The starting design is a nanobody that lies across a largely helical face of its target, a HigA family addiction module antidote protein from Desulfobulbales. All structures and binding effects described here are computed predictions, and none has been measured.

Target sequence: MGAMHNPPHPGEIIKEDVLEAEGISVTEASRQLGVSRVTLSRLLNGKSGISVDMALRLSQWLGTTPELWLRMQDSCDLWQAGKTKRPKVKPLQSRETTSSPS

Starting nanobody: QVQLQESGGGLVQPGGSLRLSCAASGRTFGSFMMSWFRQAPGKEREFVAVAFKHTGVIFYADSVQGRFTVSRDDAKNTVYLQMNSLKPEDTAVYYCAINGIGGGGRIDNYWGQGTQVTVSA

This is the structural model for those sequences.
């Protein structure tokens, strides 16, 4: 397998780079973020995405913009969704009737 | 106390390149992420890029994706921003920021004083 081109879930980044690396428990992190442990645990384990509310809390907590977390989530979602085939969709066609050129 | 010093800014023509450095001193040892932001006159500060220490994830703003590259030298507590294919809209003061665990388990956010990048024909 080549280098990972699969962007990690944002929860994995928070779990590994913040909690595990710095020795912060899920209980303490949830207390500081003001969310339930269940809510945070689901995010850390990839069972939920980053909501707007969570992105705002994380931005205050970690000193980032909230857009960072939301865009990471979108990147992860697009990569995962891209692994599934979809029916082909044609580009939008204009419904405006063009006059025949004179 | 954490101190950040950006360097490497300057005047460059469109299409040129610059490499910015951000050296951290003090108790930034073990910081989990280092970021670049920029602020053009009359505009709000905007995110440019972030590098996470342990996962190694680097994430870029769409406006710089493919043109800018971040790297870290953790032994020197330094992050770099290689800026290629510079455009006039990249003109700004560039700031680095570091987030790390401070005393009592709280997360601290530290900012440098900035370095000016000017891209002008």
């Amino acid at each position: 397998m080549g280098a990972m081109h699969n962007p990690p879930h944002p929860g994995e980044i928070i779990k590994e780079d913040v909690l595990e690396a710095e020795g912060i428990s899920v209980t303490e992190a949830s207390r500081q973020l003001g969310v339930s442990r269940v809510t945070l645990s689901r995010l850390l384990n990839g069972k939920s995405g980053i909501s707007v509310d969570m992105a705002l809390r994380l931005s205050q907590w970690l000193g980032t913009t909230p857009e960072l977390w939301l865009r990471m989530q979108d990147s992860c979602d697009l990569w995962q969704a891209g692994k599934t085939k979809r029916p082909k969709v044609k580009p939008l066609q204009s419904r405006e009737t063009t006059s025949s050129p004179s | 106390q954490v101190q950040l010093q950006e360097s490497g800014g300057g005047l460059v023509q469109p299409g040129g390149s610059l490499r910015l450095s951000c050296a951290a001193s003090g108790r930034t040892f073990g910081s989990f992420m280092m970021s670049w932001f920029r602020q053009a006159p009359g505009k709000e500060r905007e995110f440019v890029a972030v590098a996470f220490k342990h996962t190694g994830v680097i994430f870029y703003a769409d406006s710089v994706q493919g043109r800018f590259t971040v790297s870290r030298d953790d032994a020197k507590n330094t992050v770099y921003l290689q800026m290629n294919s510079l455009k006039p809209e990249d003109t700004a003061v560039y700031y680095c920021a570091i987030n790390g665990i401070g005393g009592g388990g709280r997360i601290d956010n530290y900012w440098g004083q900035g370095t000016q990048v000017t891209v002008s024909a």

Residues are numbered sequentially along each chain, not by an antibody scheme. In the nanobody's CDR2, F52 nestles among target I13, D17, W69 and M72, while F59 rests on target L68, R71 and M72. The backbones of binder K53, H54 and T55 hydrogen-bond to target D17. CDR1 places F32 against target D17, V18 and L62, and CDR3 reaches target E22, I24, W61 and L62. This design is the current lead until a variant surpasses it.

The first step pairs T55Y with F59M in CDR2, and the variant is inferior by the score. Y55 gains a hydrogen bond to target E16 but gives up the backbone and side-chain bonds that threonine makes to D17. M59 keeps only target M72 of the ring's former partners. Either loss could be responsible, and neither mutation is kept.

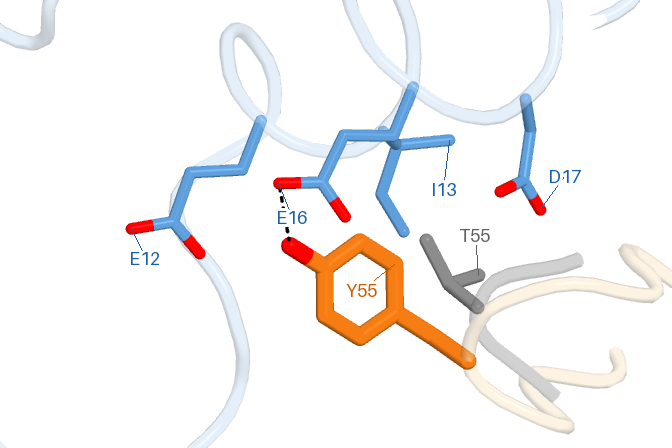
T55Y beside target E12, I13, E16 and D17, with the old side chain gray, the new one orange and target residues blue. These views use one predicted model apiece and draw its polar contacts as dashes; the discussion ignores those that don't recur across predictions.

Next come F52Y and F59Y, which together are far inferior by the score. The nanobody can no longer be placed reliably on the target. Each mutation adds only a hydroxyl, but burying that group requires room and a hydrogen-bond partner, which one or both sites may lack.

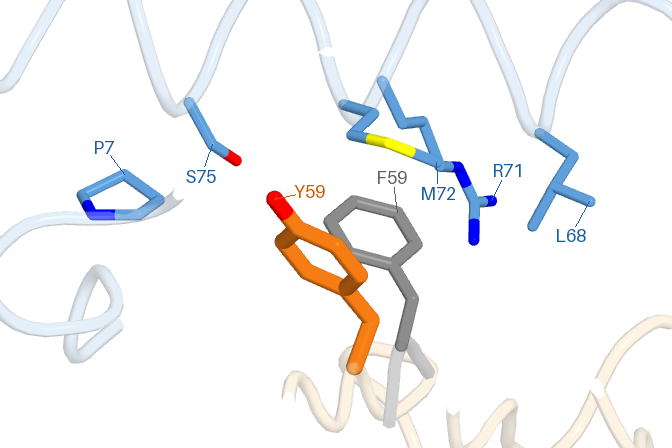
F59Y with target L68, R71, M72 and S75.

Combining T55F with G105P in CDR3 gives an inferior design. F55 spreads over target P8, E12, I13 and E16, and P105 meets target W61. However, the nanobody shifts, position 55 again loses its bonds to target D17, and binder N99 releases the backbone of target L62. The added nonpolar contact apparently does not repay these losses.

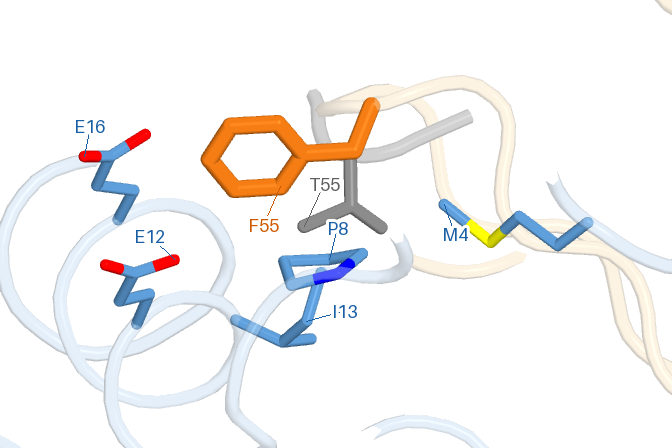
T55F near target P8, E12, I13 and E16, with the old binder superimposed on the new pose.

G105L, made alone, is superior by the score. Glycine only grazes target I24 and Q32, whereas leucine settles against I24, a hydrophobic pairing that plausibly explains the gain. Elsewhere, binder N99 adds a hydrogen bond to the backbone of target G63, binder F59 reaches target S75, and binder V50 and F59 ease away from target L68. The G105L variant becomes the current lead.

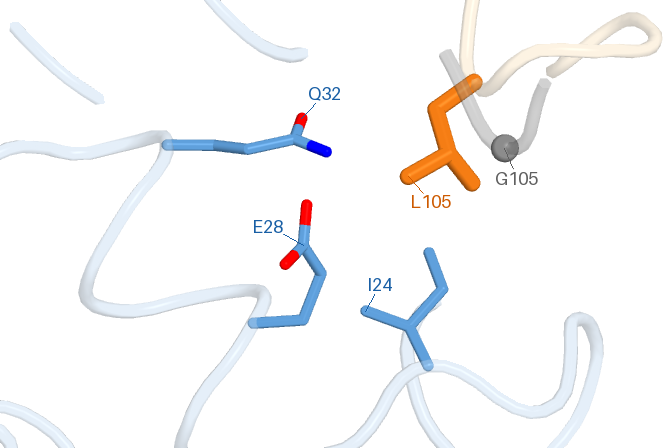
G105L with target I24, E28 and Q32.

Further along CDR3, I107M proves inferior to the current lead. Isoleucine sits against target L62, while methionine merely brushes G63. A compact, branched side chain seems to fit here better than a long, flexible one.

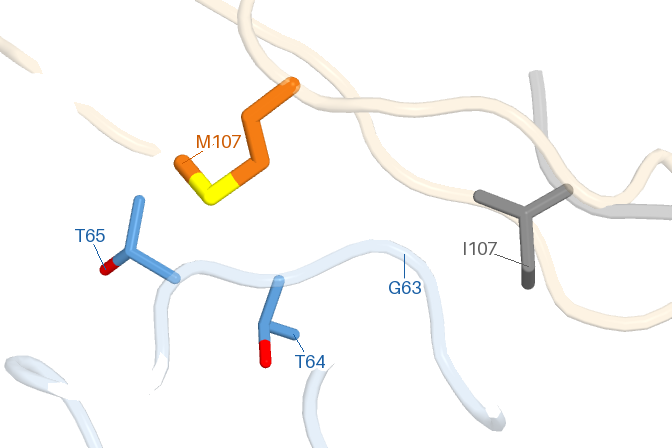
I107M near target G63, T64 and T65, with the old binder overlaid on the new pose.

The CDR2 mutation F52T is inferior by a wide margin, and no dependable binding mode emerges. Threonine is small and polar, so it probably cannot fill the space that the ring occupies between target I13, W69 and M72.

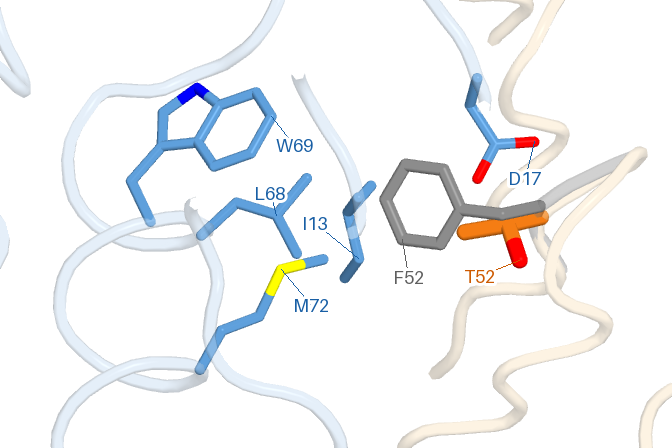
F52T among target I13, D17, W69 and M72.

With I107V and N109Q together in CDR3, the design is superior by the score. Valine retains the contact with target L62. Glutamine, one methylene longer than asparagine, turns a marginal approach to target G63 into a hydrogen bond with its backbone, although binder F59 loses target S75. The new bond is a likely contributor, but this step does not separate the mutations. Both join G105L in the current lead.

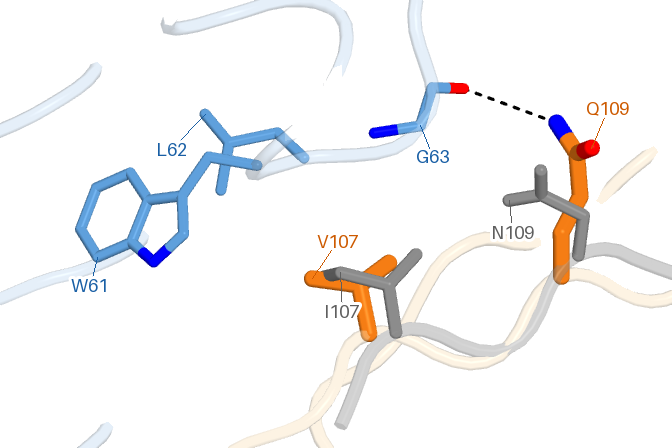
I107V and N109Q with target W61, L62 and G63.

K53R in CDR2 and N99F in CDR3 yield a variant that is inferior by the score. Position 53 holds target D17 through its backbone, and arginine preserves that bond. F99 lies against target G63 but cannot reproduce asparagine's hydrogen bonds to the backbone of L62 and G63, making it the likelier cause.

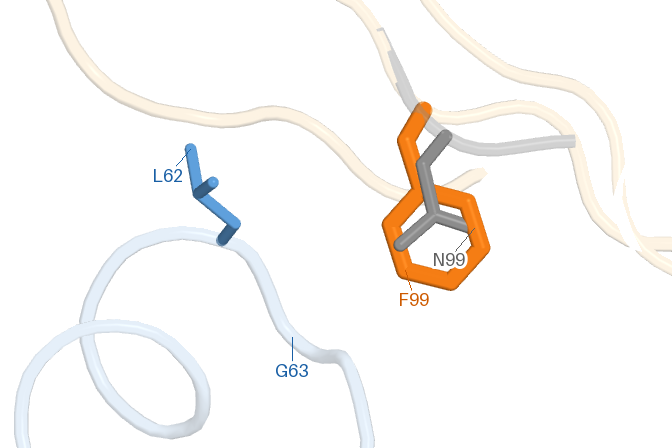
N99F beside target L62 and G63.

L105G and V107I restore two starting residues while leaving Q109 in place, and the result is inferior. I107 touches target W61 as well as L62, but G105 has no side chain to cover target I24. This agrees with the earlier benefit of leucine alone, though position 107 may also play a part. The current lead keeps L105 and V107.

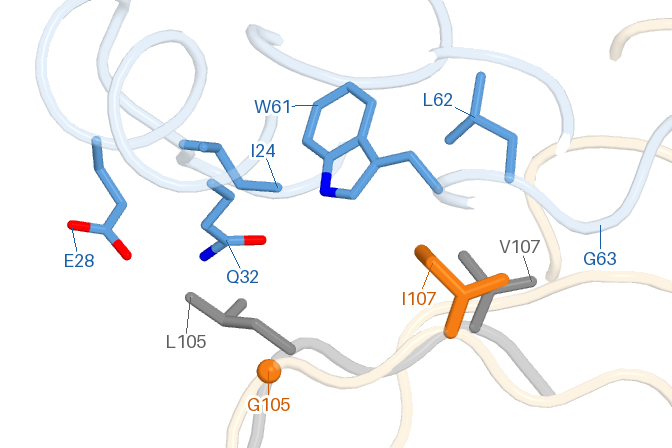
V107I and L105G with target I24, Q32, W61 and L62.

By the score, the single CDR2 mutation F59L is far inferior. In the current lead, the ring spans target M4, R71 and M72, whereas leucine reaches only M72. Hydrophobicity alone thus appears insufficient at a site that suits a broad, flat side chain.

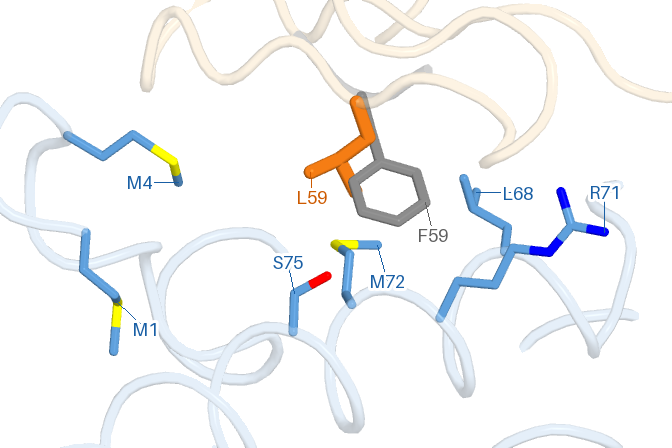
F59L among target M4, L68, R71 and M72.

Placing two aromatics in CDR3, N99Y and L105W, leaves the design far inferior. W105 covers target I24 and Q32, but Y99 forfeits the hydrogen bonds to target L62 and G63 and hardly meets either residue. Farther away, new contacts form with target G2, M4 and L68, while binder F52 loses target W69. The extra bulk may disturb the fit well beyond the loop.

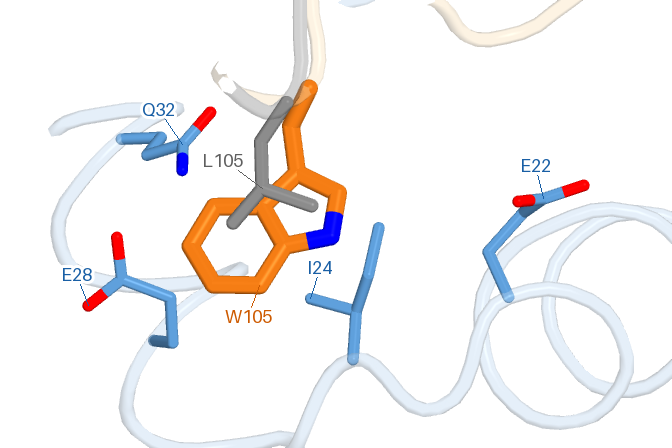
L105W with target E22, I24, E28 and Q32.

M33S in CDR1, combined with H54R in CDR2, is also far inferior by the score. S33 trades contact with target T64 for a hydrogen bond to D17. R54 forms a salt bridge with target E16 but abandons D17 and A21. The nanobody shifts, separating binder F32 from target L62 and binder F52 from target W69. Attractive new polar pairs seem to be poor compensation for unsettling the existing arrangement.

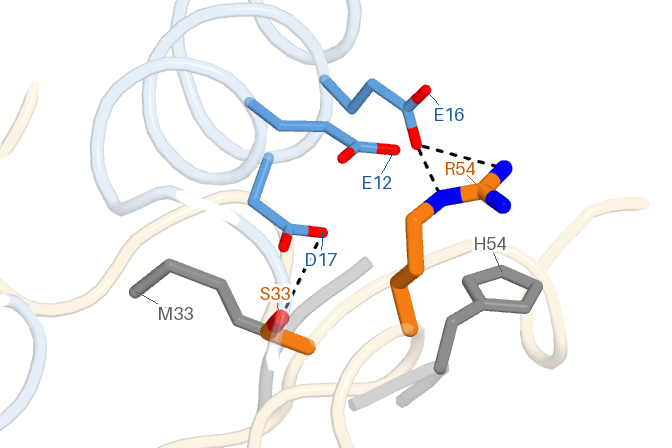
H54R and M33S near target E12, E16 and D17, with the old binder superimposed on the new pose.

H54Y comes out about level with the current lead. Tyrosine keeps the backbone hydrogen bond to target D17 and lies against D17 and A21 just as histidine does, suggesting that either ring serves. H54 is retained.

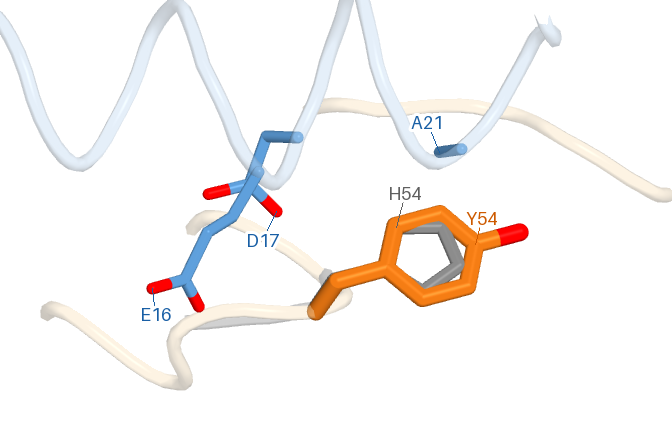
H54Y beside target E16, D17 and A21.

F52L makes the design far inferior by the score. Leucine holds on to target I13 but loses D17, W69 and M72. Because the replacement is still hydrophobic, the result points to a need for the size and shape of the phenyl ring.

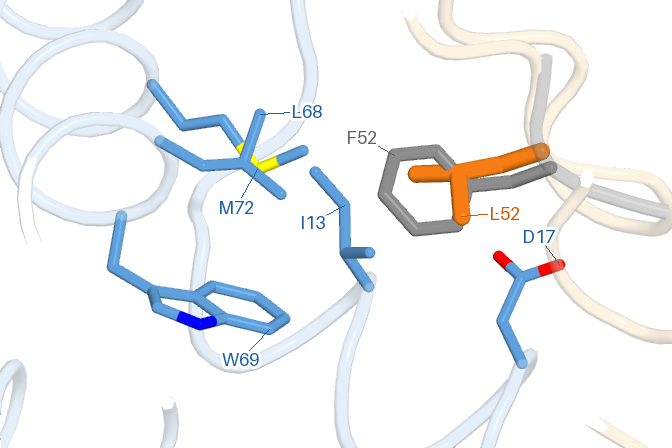
F52L among target I13, D17, W69 and M72.

Replacing both CDR2 phenylalanines, through F52I and F59N, produces a far inferior variant. Its placement is too uncertain for contacts to be read. Removing both rings presumably strips away much of the nonpolar surface that meets the target around M72.

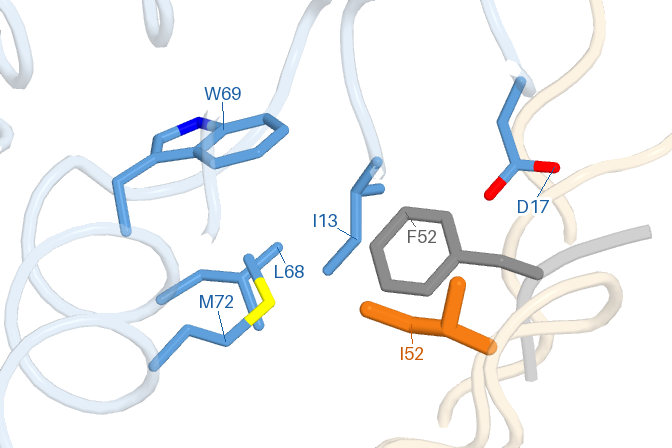
F52I with target I13, D17, W69 and M72.

The CDR2 pair V50I and F59V is inferior by the score. I50 closes up against target L68, which valine only skims. V59 touches target L68 and M72 but loses M4 and R71. The setback is smaller than with F59L, perhaps because contact with L68 offsets some of the loss of the ring.

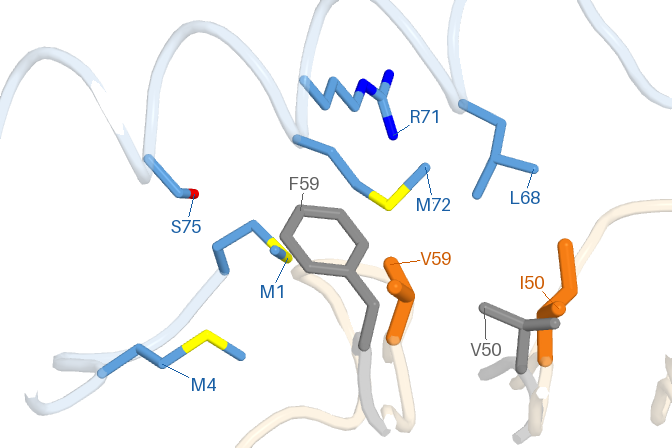
F59V and V50I near target M4, L68, R71 and M72.

F29S in CDR1 and G100I in CDR3 together are superior by the score, and both enter the current lead. Neither position makes a consistent contact with the target before or after, so the contacts do not explain the gain.

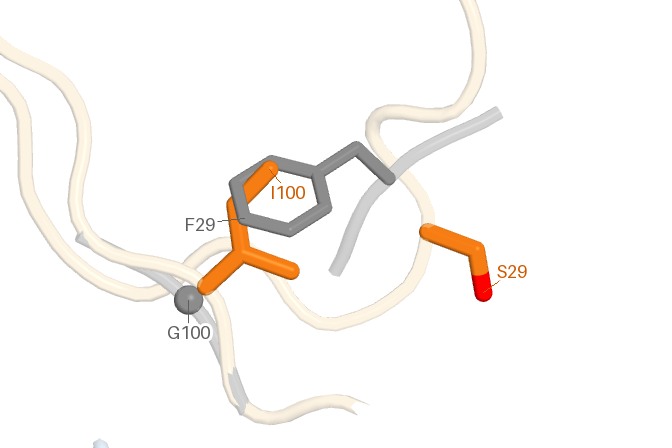
F29S and G100I, with no target residue close enough to be drawn.

This variant is the best design overall. It carries F29S, G100I, G105L, I107V and N109Q, is far superior to the start by the score, and has a confidently predicted interface.

Final nanobody: QVQLQESGGGLVQPGGSLRLSCAASGRTSGSFMMSWFRQAPGKEREFVAVAFKHTGVIFYADSVQGRFTVSRDDAKNTVYLQMNSLKPEDTAVYYCAINIIGGGLRVDQYWGQGTQVTVSA

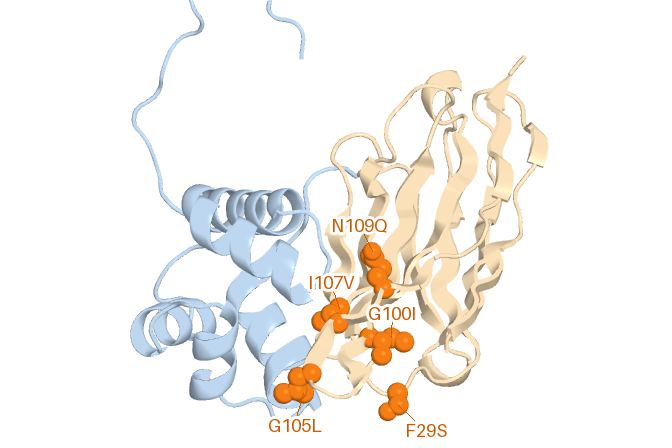
The whole final complex, with the target pale blue, the binder pale orange and side chains that differ from the start as orange spheres.

Against this target, the predictions favor an intact CDR2. Phenylalanine is preferred at binder position 52, against target I13, W69 and M72, and at position 59, across target M4, L68, R71 and M72. The backbone of binder residues 53 to 55 should stay on target D17, with the small T55 adding its side-chain hydrogen bond and either histidine or tyrosine at 54. Around this core, the final model has binder F32 on target V18 and L62, and a salt bridge from binder D62 to target R71, though neither binder position was varied.

In CDR3, the predictions favor moderately sized aliphatic side chains on nonpolar spots, with L105 on target I24 and V107 on target L62. They also favor amides where the target offers its backbone, with N99 bonding to target L62 and G63, and Q109 to target G63. Binder S29 and I100 are favored as a pair, for reasons unknown. The changes to avoid are smaller or more polar replacements for F52 and F59, methionine at 107, and combinations that put aromatics at 55 or 99 or trade the hold on target D17 for contact with E16.